# Shaping a nanobody against a YqcC family protein

The target is a YqcC family protein from Luteimonas gilva, possibly just one domain of it, and the binder is a 122-residue nanobody. Every structure and outcome here is computed, and none comes from an experiment.

Target sequence: MVLPRCADNQGRAMSGLHERALASADAIETELRRIGAWRDEPLPEGAYGFRKAFAADTMAFEEWLQFVLLPRVREIVATGGAFPPRSQVGTYAIRNLDGREDCERLIGLLCEFDYLFASA

Starting nanobody: QVQLQESGGGLVQAGGSLRLSCAASGTTISTGPMGWYRQAPGKERELVASIITPNKIYYADSVKGRFTISRDNAKNTVYLQMNSLKPEDTAVYYCAVDTSLFNRSSDDNVYWGQGTQVTVSS

Here is the predicted structure of the unmutated complex.
């Protein structure tokens, strides 16, 4: 009997990364909706003129996930594009959402998202 | 390996129009934010227009209603249509692409073109 290895199945195939990134985006959206952080209304247009990492100067982190990160991930998948070699979204989430008990699962999903792009 | 090449600049009279092009090689332009920036003599470089996501475009207040950014994925090219040009629009215009997912804090993922001059005479 072969026991499954935790965290070792990240890079099975190149098409596998796109499939896993899309699944991760879908899971993040589902969780944002579950905790009540998914907005029905659009952001003000000026919010998109951000200059800081994670748009911290113009929007909340949950808004950046919904309106910037997830659409970018989905576009990369839809076009067959290349992902960057690293992601620190989960690392940022730990600091930004610290002390929010309702965000523990979201943070976990974002850490798993980062792990998709770990160096091979 | 990533290269961006602007074209379409030139001299135009106030009220005129120009269309700038930015052809990319070594990357697919649909993967990250793309934008046009400009820098007038003695001024800091400023963001003019940016494609943030497939469905969200940002324009600086100074160009809203006059400039239109668009993208042709088949030609791997982004455009800036500039109408109703004013002398204040005189600048070197730069195309930039950010290939990172989360921000522009890493210069390794932001690529710039060499710039194209736009001069608007009175």
């Amino acid at each position: 009997m072969v026991l499954p290895r935790c965290a070792d199945n990240q890079g099975r195939a190149m098409s596998g990364l796109h499939e896993r990134a899309l699944a991760s985006a879908d899971a993040i959206e589902t969780e944002l909706r579950r905790i009540g952080a998914w907005r029905d209304e659009p952001l003000p247009e000026g919010a998109y003129g951000f200059r800081k990492a994670f748009a911290a100067d113009t929007m909340a982190f949950e808004e950046w996930l919904q309106f910037v990160l997830l659409p970018r991930v989905r576009e990369i998948v839809a076009t067959g594009g290349a992902f960057p070699p690293r992601s620190q979204v989960g690392t940022y989430a730990i600091r930004n959402l610290d002390g929010r008990e309702d965000c523990e699962r979201l943070i976990g999903l974002l850490c798993e998202f980062d792990y998709l792009f770990a160096s091979a | 390996q990533v290269q961006l090449q602007e074209s379409g600049g030139g001299l135009v009279q106030a009220g005129g129009s120009l269309r700038l092009s930015c052809a990319a090689s070594g990357t697919t332009i649909s993967t990250g934010p793309m934008g046009w920036y400009r820098q007038a003599p003695g001024k800091e470089r400023e963001l003019v227009a940016s494609i943030i996501t497939p469905n969200k475009i940002y324009y600086a207040d100074s160009v809203k209603g006059r400039f239109t950014i668009s993208r042709d994925n088949a030609k791997n090219t982004v455009y800036l249509q500039m109408n109703s040009l004013k002398p204040e629009d005189t600048a070197v215009y730069y195309c930039a692409v950010d290939t990172s997912l989360f921000n522009r804090s890493s210069d390794d993922n932001v690529y710039w073109g060499q710039g194209t001059q736009v001069t608007v005479s009175s």

Residues are numbered sequentially along each chain, without an antibody numbering scheme.

The starting design leans heavily on CDR2. Its I52 nestles against target Y48, F50 and V68, while T53 and P54 meet target P71 and E75. Binder K56 and Y58 both touch target Y48, with K56 also forming a salt bridge to target E45 and Y58 covering target G49.

In CDR1, T31 and P33 rest on the target's helical I76 and R72. CDR3 residue L101 makes a backbone hydrogen bond with target R72 and touches target P84, and framework R71 pairs with target E75.

Each candidate is built on the baseline, the best design so far, and compared with it.

## 1. D107->E

With D107->E in CDR3, the design ranks higher. Neither aspartate nor the longer glutamate makes lasting contact with the target, so the interface offers no explanation. E107 joins the baseline.

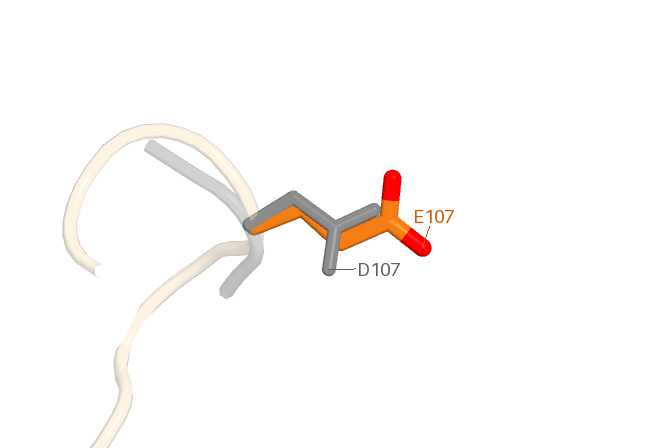
D107->E with the old binder overlaid on the new pose, old side chain gray and new orange, and no target residue (blue elsewhere) near enough to draw. Each close-up shows one of several predicted models, with close polar atoms joined by dashes; only those that persist from model to model count as bonds in the text.

## 2. Y58->N/R104->P

Predicted affinity falls sharply with Y58->N/R104->P. In CDR2, asparagine keeps tyrosine's contact with target Y48 but loses G49. In CDR3, proline gives up arginine's hydrogen bond to the target R51 backbone and settles against target F54, Q88, V89 and Y92. The nanobody changes position, and either substitution could be responsible.

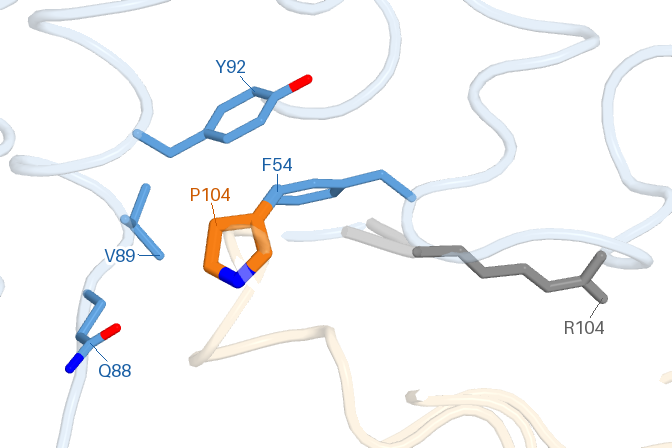
R104->P beside target F54, Q88, V89 and Y92, with the old binder overlaid on the new pose.

## 3. T31->Y/N103->R/V110->I

The calculation disfavors T31->Y/N103->R/V110->I. In the baseline, T31 has a backbone hydrogen bond with target R72, whereas the bulky tyrosine only grazes target A82. In CDR3, arginine at 103 turns light contact with target F54 and Q88 into firmer contact with Q88 alone, and position 110 stays off the interface. The lost bond may matter, but nothing isolates it.

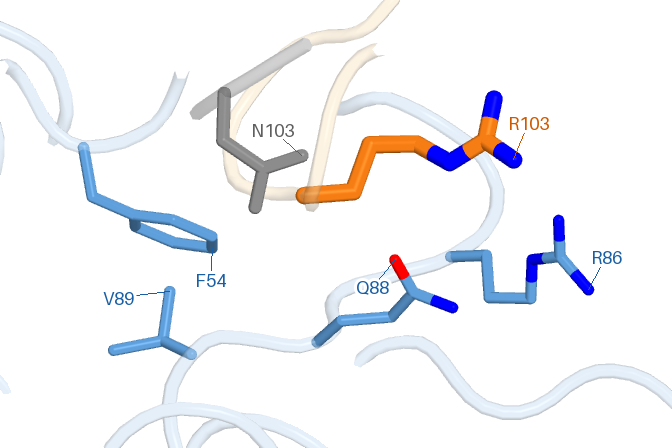
N103->R near target F54, R86, Q88 and V89.

## 4. T53->N

T53->N leaves the prediction about level. Threonine lies against target P71 and R72, while asparagine keeps P71 and hydrogen bonds to the target F67 backbone. Trading a contact for a bond seems to be an even exchange, and the baseline keeps T53.

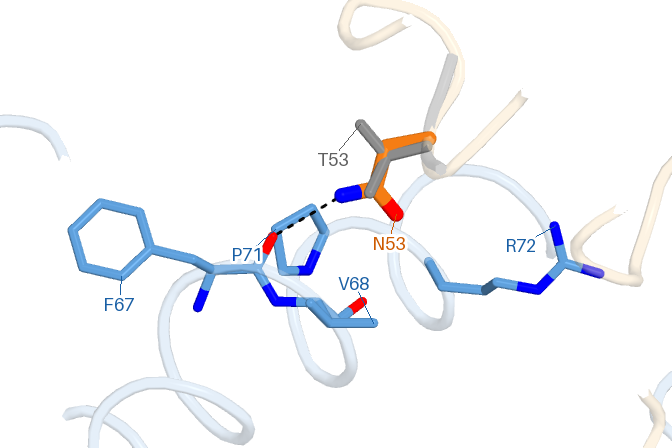
T53->N among target F67, V68, P71 and R72.

## 5. I52->L/T53->P

The CDR2 pair I52->L/T53->P comes out behind in the prediction. Leucine meets the same target residues as isoleucine: Y48, F50 and V68. Proline keeps target R72 but cedes P71 to binder P54, and the salt bridge from binder K56 to target E45 disappears. Proline's constrained backbone may distort the loop, though leucine's different branching could also contribute.

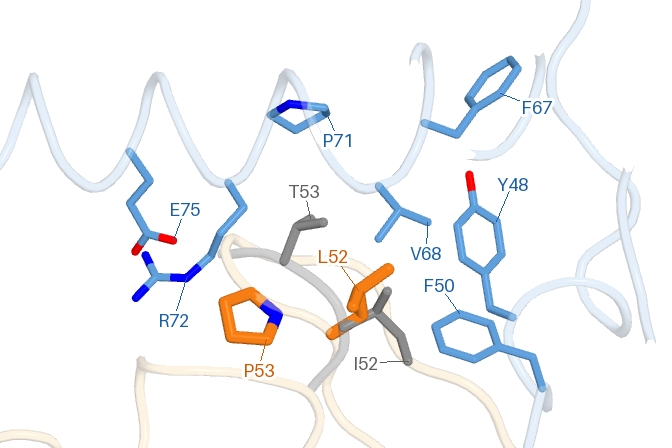
I52->L/T53->P with target Y48, F50, V68, P71 and R72.

## 6. L101->D

By the model, L101->D makes the nanobody less likely to bind. The CDR3 leucine lies across target R72, I76 and P84. Aspartate leaves them for a salt bridge with target R86, and the binding position changes. An ion pair apparently cannot replace the nonpolar surface that leucine covers.

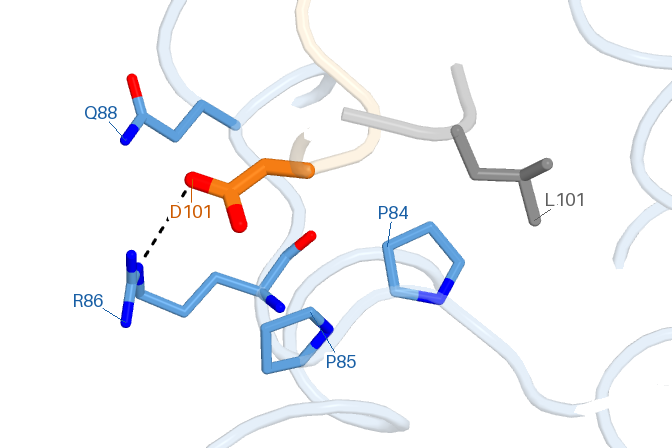
L101->D near target P84, P85, R86 and Q88, with the old binder overlaid on the new pose.

## 7. G32->Y/Y58->H

G32->Y/Y58->H ranks lower. In CDR1, glycine only brushes target R72, while tyrosine reaches target P84. Histidine at 58 retains target Y48 and adds contact with E45, including a hydrogen bond to its backbone, but loses G49. The smaller ring may cover this patch less well, though the two effects cannot be separated.

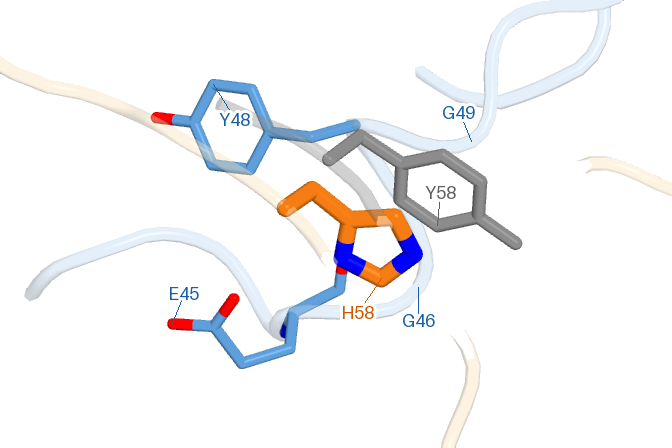
Y58->H beside target E45, G46, Y48 and G49.

## 8. T53->P/Y58->D

T53->P/Y58->D is strongly disfavored by the calculation. The model cannot place this candidate reliably, so its contacts are unknown. It alters both the threonine on target P71 and R72 and the tyrosine on target Y48 and G49. An acid near target E45 could also be repelled.

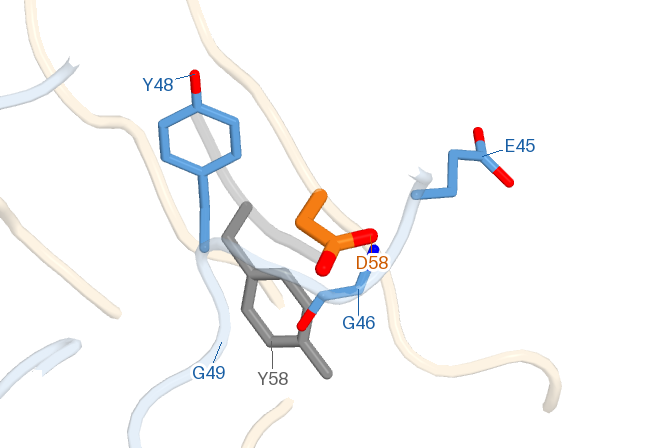
Y58->D with target E45, G46, Y48 and G49.

## 9. G32->L/I52->V

Predicted affinity rises with G32->L/I52->V. Leucine at 32 has no persistent target contact, losing even glycine's light touch on R72. Valine at 52 keeps target Y48 and F50, lets go of V68 and gains a backbone hydrogen bond with R72.

Binder T31 and P33 now settle on target I76 and R72, and binder R71 no longer sits near the like charge of target R72. The smaller valine may allow closer seating, but neither substitution can be credited alone. Both carry forward.

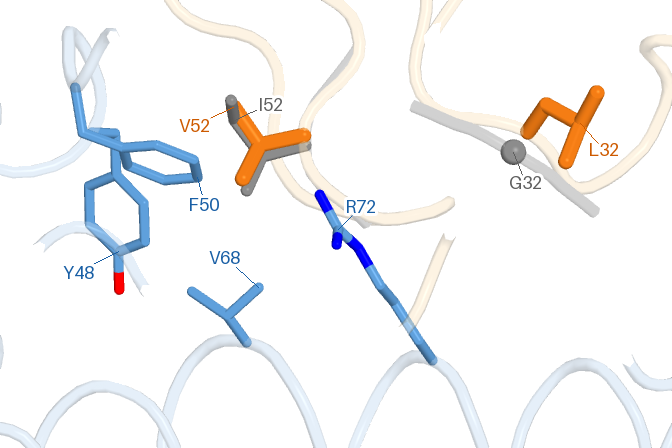
I52->V/G32->L with target Y48, F50, V68 and R72.

## 10. Y58->M

On its own, Y58->M ranks far lower. Methionine still touches target Y48 and G49 and even adds E45, yet the nanobody moves. Binder V52 loses its backbone bond with target R72, and binder L47 and T53 leave target G49 and P71. This isolates position 58, and suggests that a flat, rigid ring holds the binder in place as a flexible chain cannot.

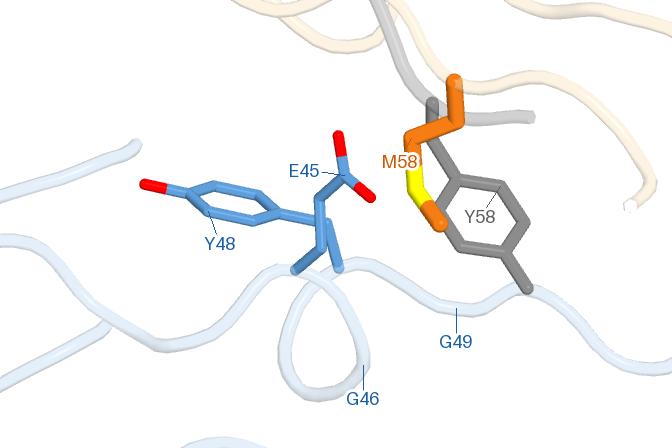
Y58->M against target E45, G46, Y48 and G49.

## 11. Y58->N/N103->R

Y58->N/N103->R comes out far behind in the prediction. Asparagine at 58 again holds only target Y48. At 103, where asparagine now touches target F54, S87 and Q88, arginine keeps only Q88. The binder repositions and its T31 leaves target I76. Given the methionine result, losing Y58 could account for much of this.

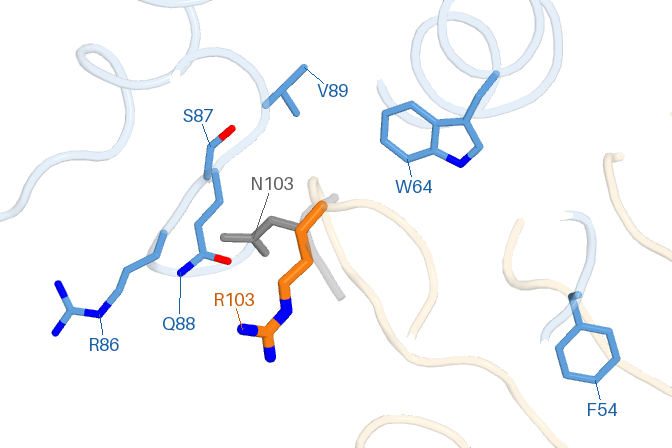
N103->R among target F54, W64, R86, S87, Q88 and V89.

## 12. T31->V/P54->L/F102->W

With T31->V/P54->L/F102->W, the design is more likely to bind, by the model. Valine keeps threonine's contact with target I76, matching a nonpolar partner. Leucine stays against target E75 and adds a backbone hydrogen bond with it, plausibly because it has the amide hydrogen that proline lacks. Binder T53 also gains a bond to E75.

In CDR3, F102 already fills a largely hydrophobic pocket lined by target L69, V73, F83, P84, S87, F113 and F117. Tryptophan extends to target W64 and V89 and hydrogen bonds with S87. All three substitutions enter the baseline, their separate contributions unresolved.

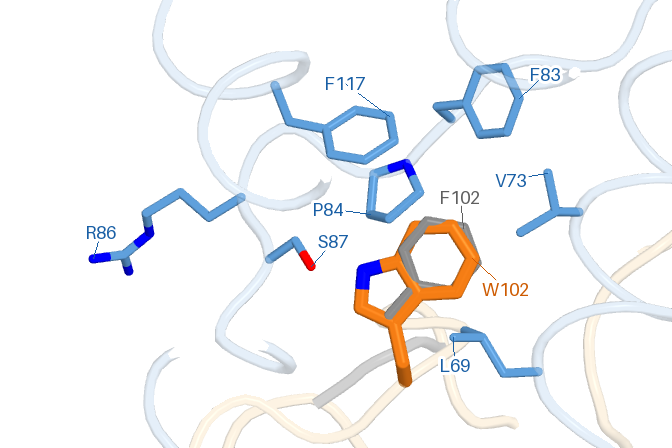
F102->W among target L69, V73, F83, P84, S87 and F117.

## 13. L54->G/Y58->L

Predicted affinity drops steeply with L54->G/Y58->L, and no dependable binding arrangement emerges. Glycine removes the side chain resting on target E75 and may loosen CDR2. Leucine replaces the ring on target Y48 and G49, and the outcome fits the idea that greasiness alone is insufficient there.

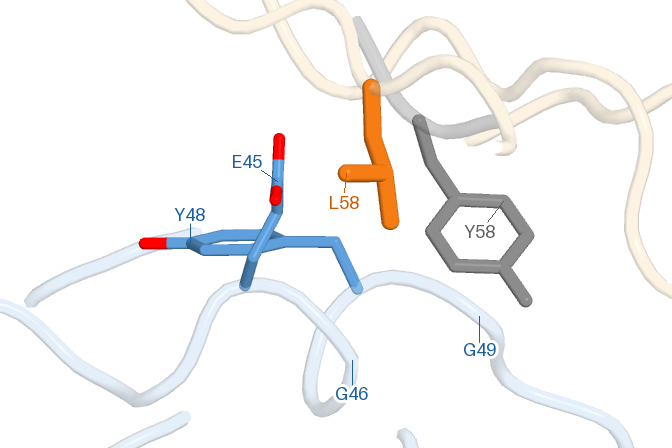
Y58->L with target E45, G46, Y48 and G49.

## 14. T99->Q/R104->L

The CDR3 pair T99->Q/R104->L ranks lower. Position 99 is off the interface either way. Leucine at 104 removes a positive charge near target R86, adds target F54 and Y92 to the existing Q88 contact, and makes a backbone bond with Q88.

However, binder L101 loses its backbone bond with target R72, and W102 exchanges its bond to target S87 for a backbone one with Q88. The local gains may come at the expense of the loop's overall fit.

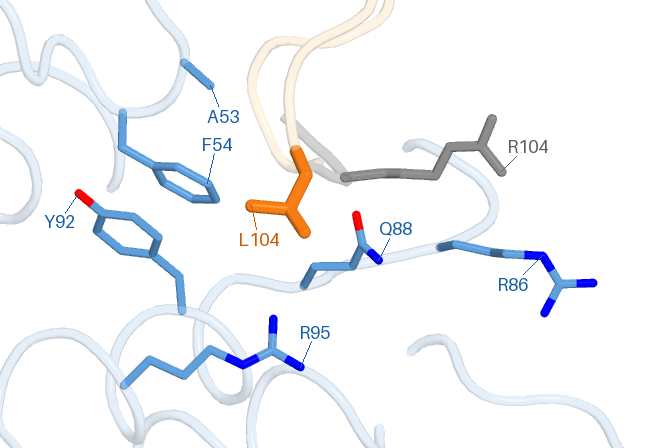
R104->L near target F54, R86, Q88 and Y92.

## 15. Y58->E/S100->E

By the model, Y58->E/S100->E is much less likely to bind. The complex is too uncertain to read contacts from. S100 in CDR3 only skims target P84 in the baseline, so the likelier cause is swapping the ring on target Y48 and G49 for an acid near E45.

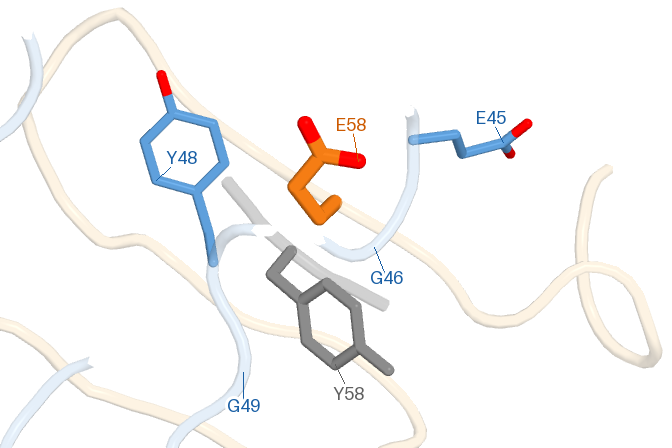
Y58->E with target E45, G46, Y48 and G49.

## 16. W102->L

W102->L ranks about the same as the baseline. Leucine keeps target L69, P84, F113 and F117 but gives up the rest of the pocket and the S87 bond, while binder S105 gains a hydrogen bond to target Q88. Tryptophan's extra reach seems dispensable, which cautions against crediting it for candidate 12. The baseline retains W102.

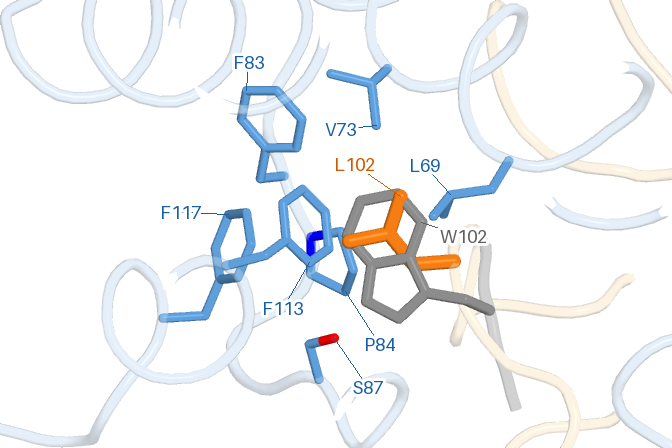
W102->L among target L69, V73, F83, P84, F113 and F117.

## 17. V52->F

V52->F sends predicted affinity far down. In the current baseline, valine fits against target Y48, F50 and V68 and makes a backbone bond with R72. With phenylalanine, the model finds no convincing placement. The space probably suits a compact side chain and cannot hold a ring.

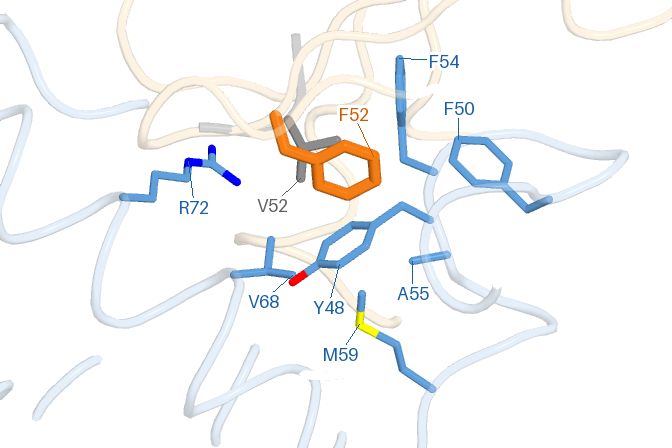
V52->F with target Y48, F50, V68 and R72.

## 18. V31->D

The calculation disfavors V31->D. Aspartate gains a backbone hydrogen bond with target R72 but loses valine's contact with target I76. A charged group is probably a poor neighbor for that nonpolar side chain, and V31 stays.

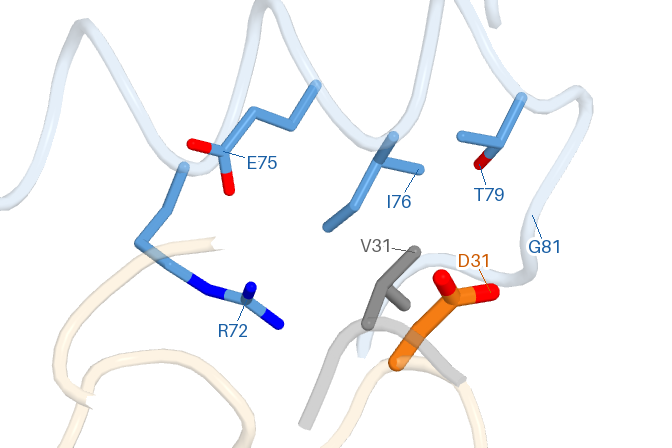
V31->D near target R72, E75, I76 and T79.

## What this target wants

The best design is candidate 12, which ranks far above the start and has a confidently predicted interface. It carries T31->V/G32->L/I52->V/P54->L/F102->W/D107->E.

Final nanobody: QVQLQESGGGLVQAGGSLRLSCAASGTTISVLPMGWYRQAPGKERELVASIVTLNKIYYADSVKGRFTISRDNAKNTVYLQMNSLKPEDTAVYYCAVDTSLWNRSSEDNVYWGQGTQVTVSS

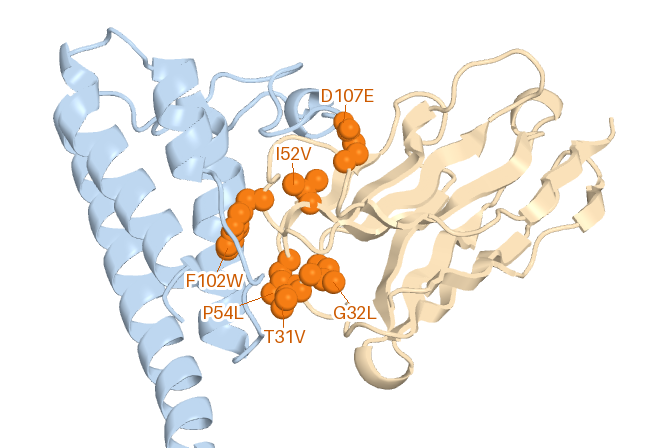
The final complex, target pale blue and binder pale orange, with side chains that differ from the start as orange spheres.

In CDR2, the predictions favor tyrosine at 58, over target Y48 and G49. Every candidate replacing it falls behind, though only methionine is tested alone. They also favor a compact aliphatic residue at 52 against target Y48, F50 and V68. Position 53 accepts threonine or asparagine, and the best design has L54 bonding with target E75 and K56 paired with target E45.

In CDR3, the model prefers leucine at 101, on target I76 and P84. The neighboring pocket accommodates phenylalanine, tryptophan or leucine at 102, so hydrophobic character seems to matter more than size. In CDR1, a small uncharged residue at 31 suits target I76. L32 and E107 are carried along without a contact to explain them.

The predictions argue against losing the ring at 58, adding one at 52, and placing aspartate at 31 or 101. Proline at 53 is also suspect, although never tested alone. Across this surface, they tend to favor keeping well-fitted nonpolar contacts over trading them for a new hydrogen bond or salt bridge.